# A minibinder against a viral head-tail joining protein

The target is a viral head-tail joining protein.

Target sequence: MSIFTDAQRKTTEKIQQYGGALRVVRTSPVDEVTGTGGVDTIVGSGKAIQTEYSTRAIDGDKIKVGDKRLLVEASVVLQEDDKVQFAGKIWTVKRIEELNLDGNTRIFAKVQVRA

Starting binder: MKMSSEEVREEIRRIQRAILLGKTGGLDDRVVELLKVVPDNPEVAELLRLWLFLIDAEYEKRR

Modelled complex:
Amino acid sequence: MSIFTDAQRKTTEKIQQYGGALRVVRTSPVDEVTGTGGVDTIVGSGKAIQTEYSTRAIDGDKIKVGDKRLLVEASVVLQEDDKVQFAGKIWTVKRIEELNLDGNTRIFAKVQVRA
Amino acid sequence: MKMSSEEVREEIRRIQRAILLGKTGGLDDRVVELLKVVPDNPEVAELLRLWLFLIDAEYEKRR
């Protein structure tokens, strides 16, 4: 087991131990002809630890008051503008920073979210 | 910019000192940023161990 694979496993264990459930929600496209679609589905799930941005980091532009930083386990695949259910709210993903030191092993992700 | 091994060891000692003094706020982010600039440095394993310790230290007392 590489040190990066070992770190991924141990970090996931910590996030699962301390974190809360996170669900990725996607709305299907609406077919204007048939009227089908427009249905929210959970397309991914896992755990995340909620942390805060420092007061110094909140600039009202890139990072706004109320934004949260999530430490998300590697098994969850996210994109900017995805919706996630976490801590009883629906959040929009604004930024994703992955820790991937060897190019092959995503250890975890730091994710900026906004309600 | 790449840090030398000596610069990395100095920073690790600084982080370890801060932990001993109970000043752990923001150190998890600092360790992650170091990991990004030193991925091929032999101290990477120590930094990963510090990262795991800092998660426990920050969140264990919340449980």

All structures and rankings here come from computed predictions of the interface, and none has been tested by experiment.

## Binder helices 2 and 3 and their neighboring loops

Trial 1 changes the binder with P39Y and E60Q, and ranks worse than the starting design. Pro39 has no lasting contact with the target, Glu60 only grazes the target's Tyr18, and the variant cannot be placed reliably. Such sparse contacts do not explain the result.

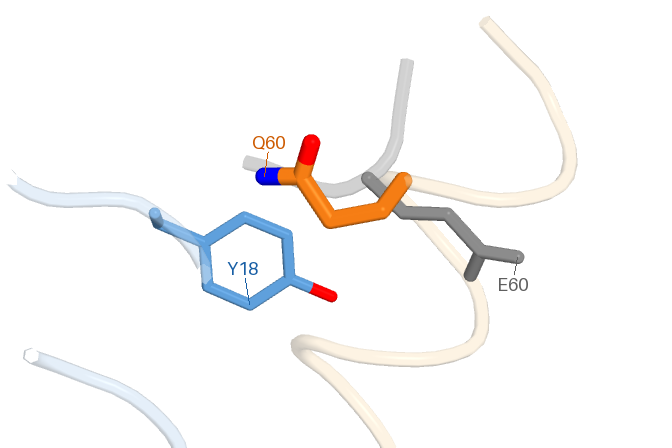
E60Q near the target's Tyr18, overlaid on the earlier pose, with the old side chain gray, the new one orange and target residues blue. Here and below, any dashes link polar atoms that lie close in one sampled model; the discussion ignores those that don't recur across predictions.

With L35I and Y59H, trial 2 ranks worse. The binder's Leu35 lies against the target's Leu99 and Leu101, and its Tyr59 spans the target's Tyr18, Ile49 and Thr51. A differently branched side chain and a smaller, more polar ring may fit these surfaces less well, though the variant's position is too uncertain to tell.

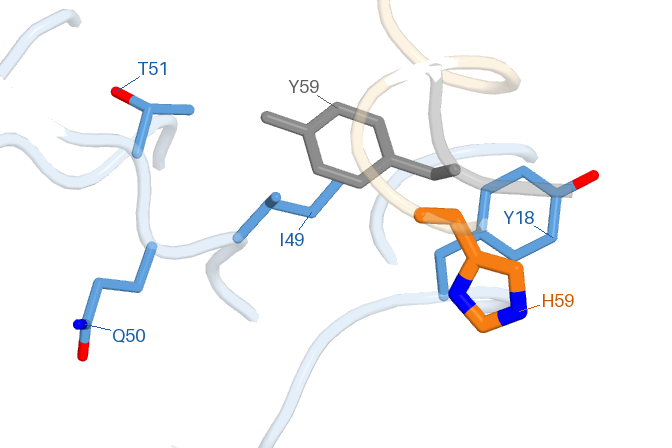
Y59H beside the target's Tyr18, Ile49, Gln50 and Thr51.

Trial 3 combines V32F, E33D, L52A and D56S for a worse ranking. In binder helix 2, Val32 meets the target's Phe108 and Glu33 forms a salt bridge with its Lys110. In helix 3, Leu52 covers the target's Lys10 and Thr11, while Asp56 pairs with its Lys14 and hydrogen-bonds to its Tyr18. No dependable complex emerges, perhaps because of crowding at position 32 or lost reach at the others.

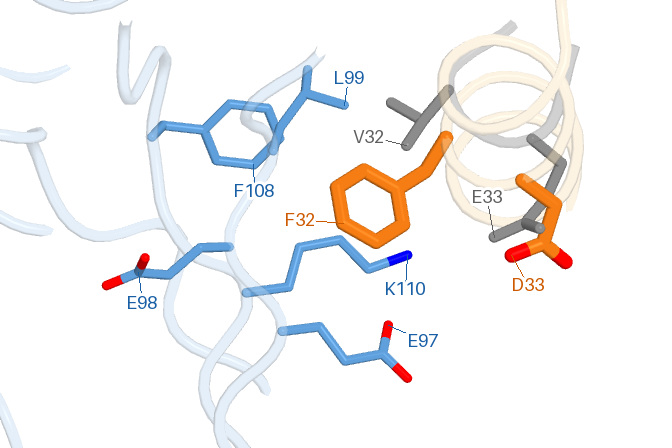
V32F and E33D near the target's Glu97, Leu99, Phe108 and Lys110.

Trial 4, with D29L, L48F, L52D and E60A, also ranks worse and leaves the binding mode unresolved. The binder gives up Asp29, which forms salt bridges with the target's Arg69 and Lys110, and trades nonpolar Leu52 for a charge. Either could be costly, but neither is separated from the change at position 60 or the enlargement of Leu48, which faces the target's Ile3 and Ala7.

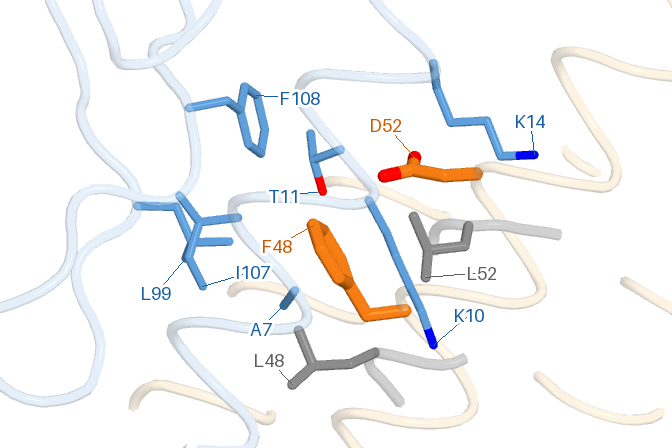
L48F and L52D, overlaid on the earlier pose, near the target's Ala7, Lys10, Thr11 and Ile107.

D29W and L52Q make trial 5 rank worse. Again the binder loses the carboxylate between the target's Arg69 and Lys110, and again a polar group replaces its Leu52. The variant finds no convincing placement, suggesting that at least one of these features matters.

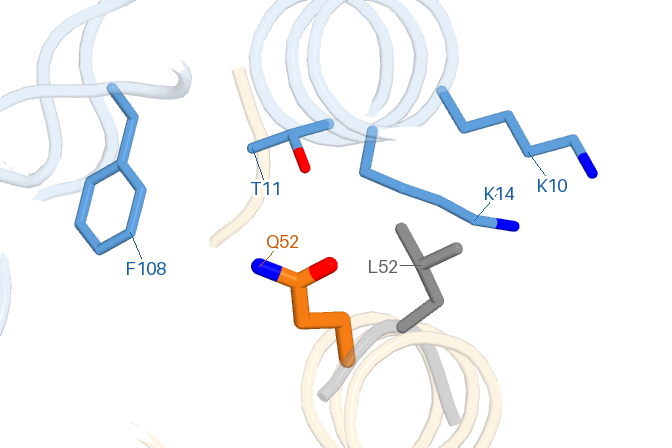
L52Q, overlaid on the earlier pose, near the target's Lys10, Thr11, Lys14 and Phe108.

## Around the binder's Leu35 and Tyr59

Trial 6 introduces D28E, L35D, P39M and Y59E, and it ranks worse. The binder's Asp28 only brushes the target's Arg69 and its Pro39 has no stable partner, so suspicion falls on positions 35 and 59. Acids there would face largely nonpolar surfaces, where shedding water is costly, although the new contacts cannot be established.

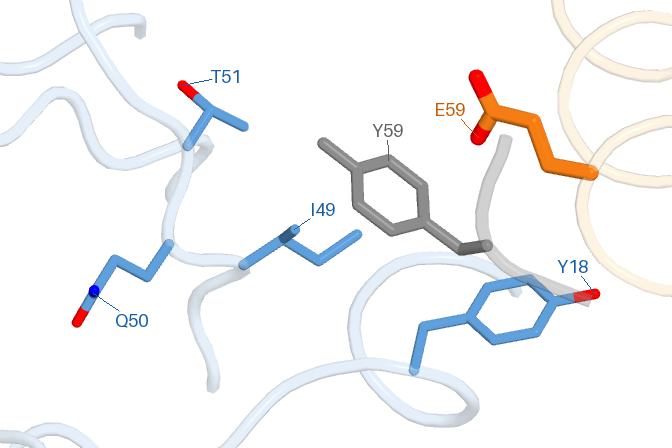
Y59E, overlaid on the earlier pose, beside the target's Tyr18, Ile49, Gln50 and Thr51.

Pairing L35I with R62H, trial 7 ranks worse and yields no trustworthy arrangement. The binder's Arg62 hardly reaches the target's Gln50, which makes position 35 the likelier cause. Isoleucine branches nearer the backbone than leucine and may meet the target's Leu99 and Leu101 less well.

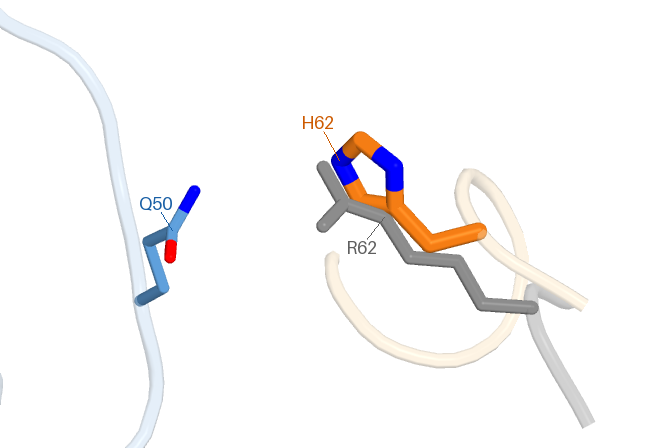
R62H, overlaid on the earlier pose, near the target's Gln50.

Trial 8 tries L35I with Y59F and likewise ranks worse, its placement in doubt. Phenylalanine keeps the binder's ring for the target's Tyr18, Ile49 and Thr51, removing only a hydroxyl. L35I has now appeared in three variants that rank worse, but never alone, so the case against it remains circumstantial.

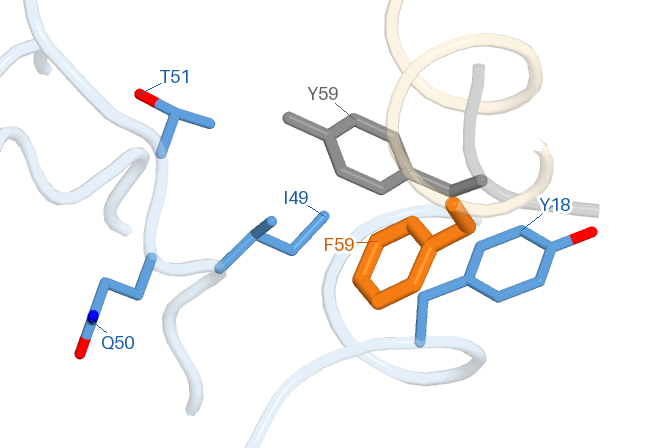
Y59F beside the target's Tyr18, Ile49, Gln50 and Thr51.

## The target's Lys110 and its helical face

Trial 9 makes V32T and E60G, ranks better, and becomes the running best. The binder's Thr32 keeps valine's contact with the target's Phe108, and also touches and hydrogen-bonds to its Lys110. Nearly valine's shape but with a hydroxyl, threonine plausibly suits this border between a ring and a charge. The binder's Gly60 still only skims the target's Tyr18, and its Arg63 leaves that ring.

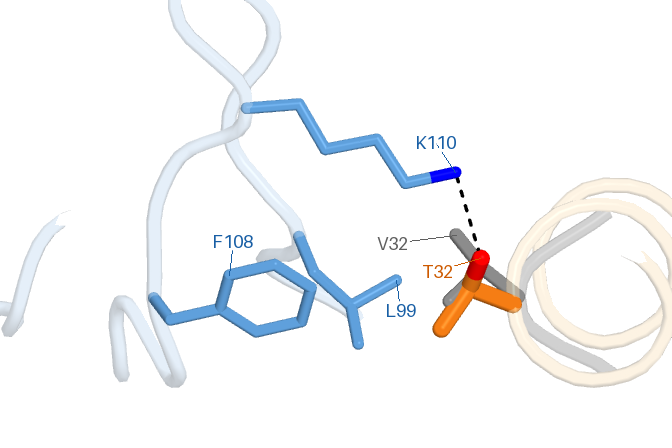
V32T among the target's Leu99, Phe108 and Lys110.

Adding N41L and I55L, trial 10 ranks better again, and both changes are kept. The binder's Asn41 had no lasting partner, whereas Leu41 reaches the target's Ile3 and Phe4. Its Leu55 stays against the target's Lys14 but loses isoleucine's contact with Tyr18. The added nonpolar coverage may explain the gain, though the two changes are not tested separately.

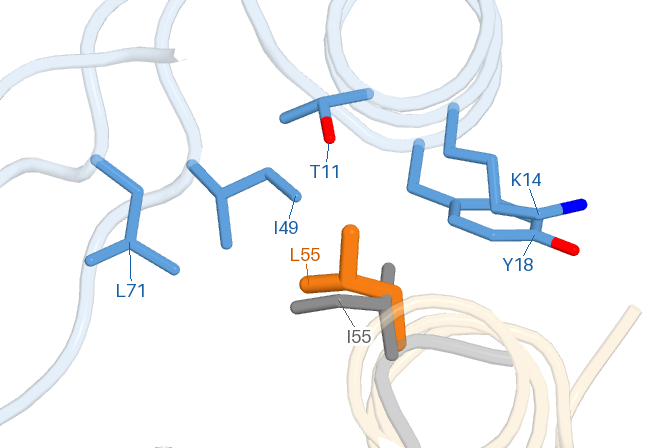
I55L near the target's Thr11, Lys14, Tyr18, Ile49 and Leu71.

R9N, D28E, E43Q and L48F together rank better in trial 11, and all enter the running best. Binder positions 9 and 43 stay clear of the target, and 28 remains marginal. At 48, leucine touched the target's Phe4 and Ala7, while phenylalanine also reaches Leu101 and Ile107, bridging the target's helix and the neighboring nonpolar residues. The binder's Lys36 gains contact with the target's Leu99, although its Val44 and Leu52 lose some contacts. The ring is the likeliest benefit, in which case the accompanying changes outweighed it in trial 4.

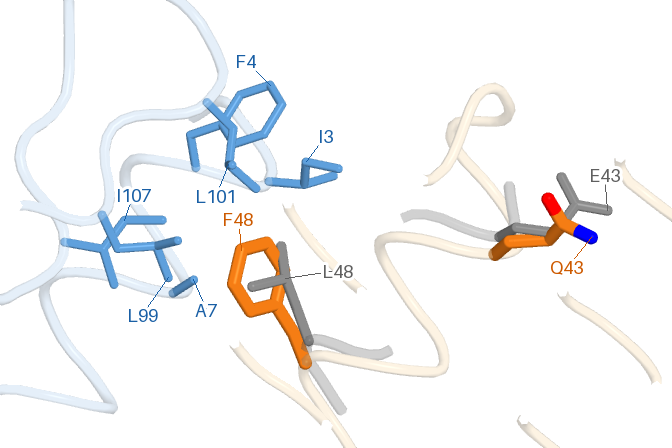
L48F and E43Q near the target's Ile3, Phe4, Ala7, Leu101 and Ile107.

Trial 12 brings D29A, L35F, L55F and R63D, and ranks far worse. The binder's Arg63 is by now free of the target, but Ala29 cannot form the salt bridges to the target's Arg69 and Lys110. Bulky rings also replace the binder leucines facing the target's Leu101 and Lys14. Lost charge pairing or crowding could explain why no credible complex results.

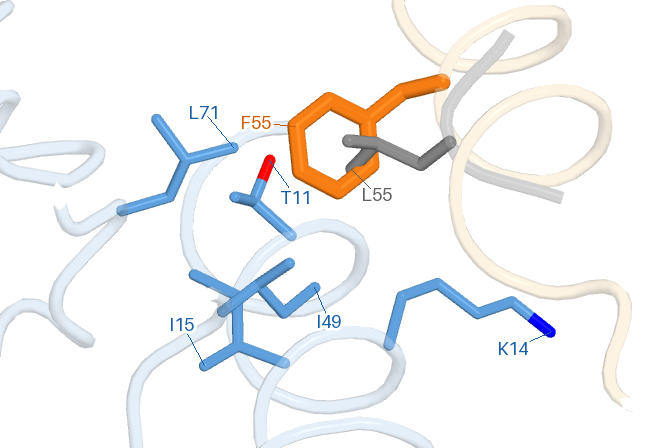
L55F near the target's Thr11, Lys14, Ile15, Ile49 and Leu71.

## The periphery and the target's Glu97 strand

With Q16R and V38A, trial 13 ranks better and takes over as the running best. Neither binder position holds a contact with the target before or after. The binder's Thr32 lies more closely against the target's Lys110, while its Glu33 loses the salt bridge to that lysine. These shifts offer no clear explanation.

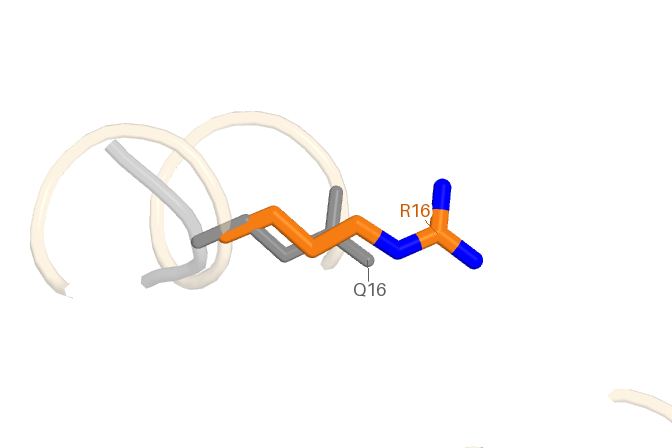
Q16R, with no target residue close enough to be drawn.

Trial 14, carrying I15L and K36R, ranks about the same and is not kept. Binder position 15 stays off the interface. At 36, arginine exchanges lysine's salt bridge with the target's Glu97 for a hydrogen bond to the backbone of its Glu98, and still rests against its Leu99. An unfavorable approach between the binder's Glu33 and the target's Glu97 also disappears, so gains and losses may cancel.

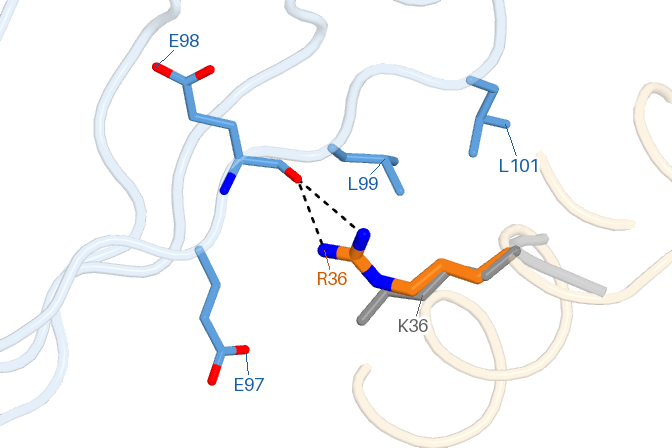
K36R beside the target's Glu97, Glu98, Leu99 and Leu101.

## The nonpolar patch and its surroundings

L41F and A45L rank worse in trial 15. The binder's Leu41, by now only lightly touching the target's Ile3 and Phe4, becomes a ring against Ile3, which binder position 45 contacts both before and after. Meanwhile the binder's Phe48 loses the target's Ile3, and its Asp56 no longer nestles against the target's Tyr18. The added bulk may displace helix 3.

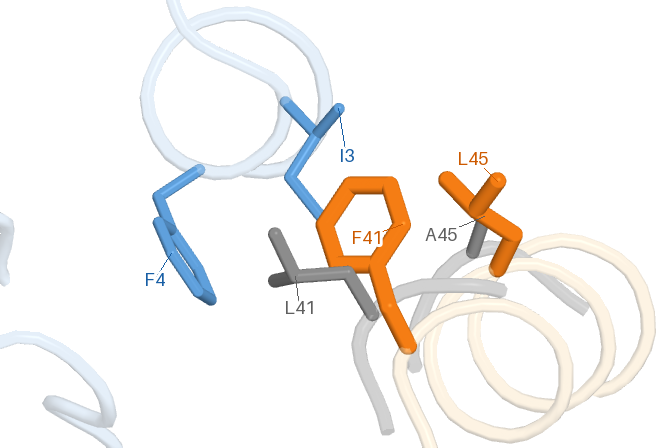
L41F and A45L beside the target's Ile3 and Phe4.

Trial 16 applies T32V, L35R, F48W and L52M, and the design ranks far worse, with no reliable placement. The binder loses its hydroxyl for the target's Lys110 and would present a charge to the target's Leu101. Tryptophan may also overfill the site around the target's Ala7 and Ile107, while methionine alters the contact with its Lys10. No single cause can be assigned.

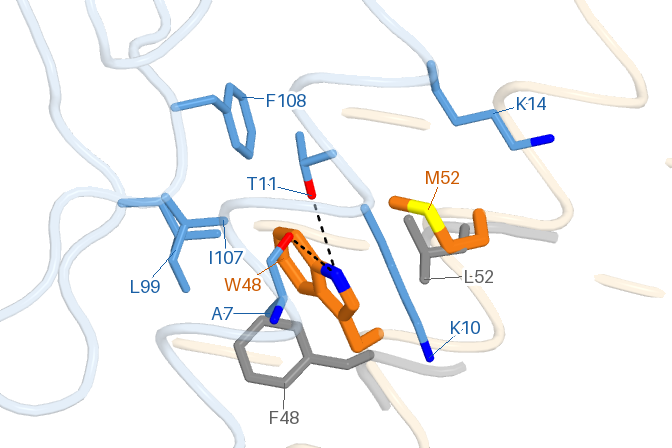
F48W and L52M near the target's Ala7, Lys10, Thr11 and Ile107.

The ranking is also far worse in trial 17, with V44F and L55D. The binder's Val44 sits loosely by the target's Ile3, Phe4 and Leu101, where a ring may not fit. Its Leu55 lies along the target's Lys14, and although aspartate could in principle pair with lysine, it cannot replace a nonpolar contact. Both explanations are tentative because the variant's position is unresolved.

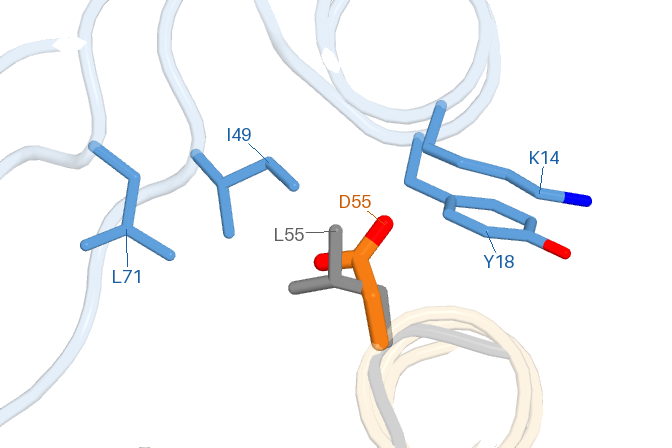
L55D, overlaid on the earlier pose, near the target's Lys14, Tyr18, Ile49 and Leu71.

Trial 18 combines G22K, K36R, E58H and K61A and ranks better, so all four are kept. The binder's Arg36 again trades the salt bridge with the target's Glu97 for a hydrogen bond to the Glu98 backbone, retaining contact with Leu99. The like-charge approach of the binder's Glu33 to the target's Glu97 again vanishes. The other three positions make no lasting target contact, yet since the same exchange brought no gain in trial 14, they may contribute indirectly.

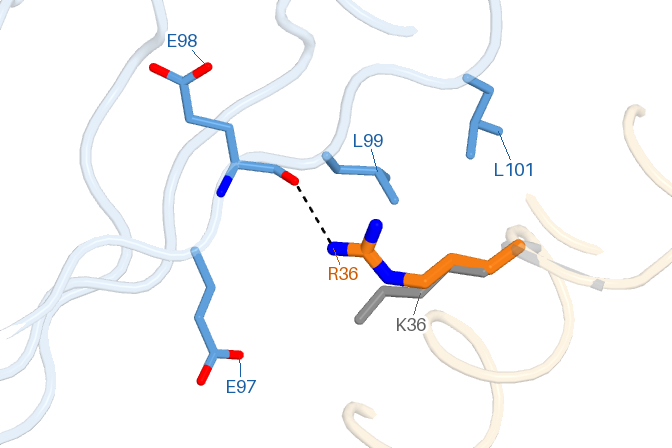
K36R near the target's Glu97, Glu98, Leu99 and Leu101.

## The whole interface

The design from trial 18 is the best overall. It ranks far better than the start, and its interface is predicted with confidence.

Final binder: MKMSSEEVNEEIRRIRRAILLKKTGGLEDRVTELLRVAPDLPQVAELFRLWLFLLDAHYGARR

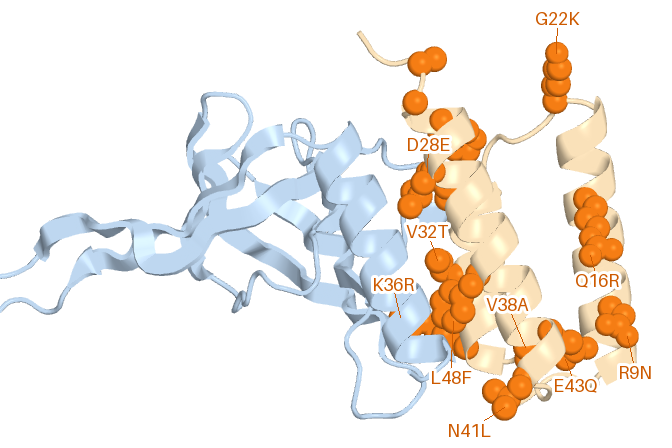
The final complex, with the target pale blue, the binder pale orange and side chains that differ from the start as orange spheres.

On binder helix 2, the predictions favor an acid at 29 for the target's Arg69 and Lys110, a small hydroxyl-bearing side chain at 32 for its Phe108 and Lys110, and leucine at 35 against its Leu101. Position 36 accommodates lysine or arginine beside the target's Leu99.

On helix 3, they favor phenylalanine at 48, spanning the target's Ile3, Phe4, Ala7, Leu101 and Ile107, with modest aliphatic side chains at 41, 44 and 45. The binder's Trp51, never varied, covers the target's Thr11 and Phe108 and hydrogen-bonds to Thr11. Leucines at 52 and 55 lie against the target's Lys10 and Lys14, an acid at 56 engages its Lys14 and Tyr18, and tyrosine at 59 covers its Tyr18, Ile49 and Thr51.

The predictions argue against removing the binder's acid at 29, replacing its Leu35 or Tyr59, putting polar groups at 52 or 55, and adding bulk around its Phe48. Because every trial combines changes, these preferences are inferred from patterns across variants.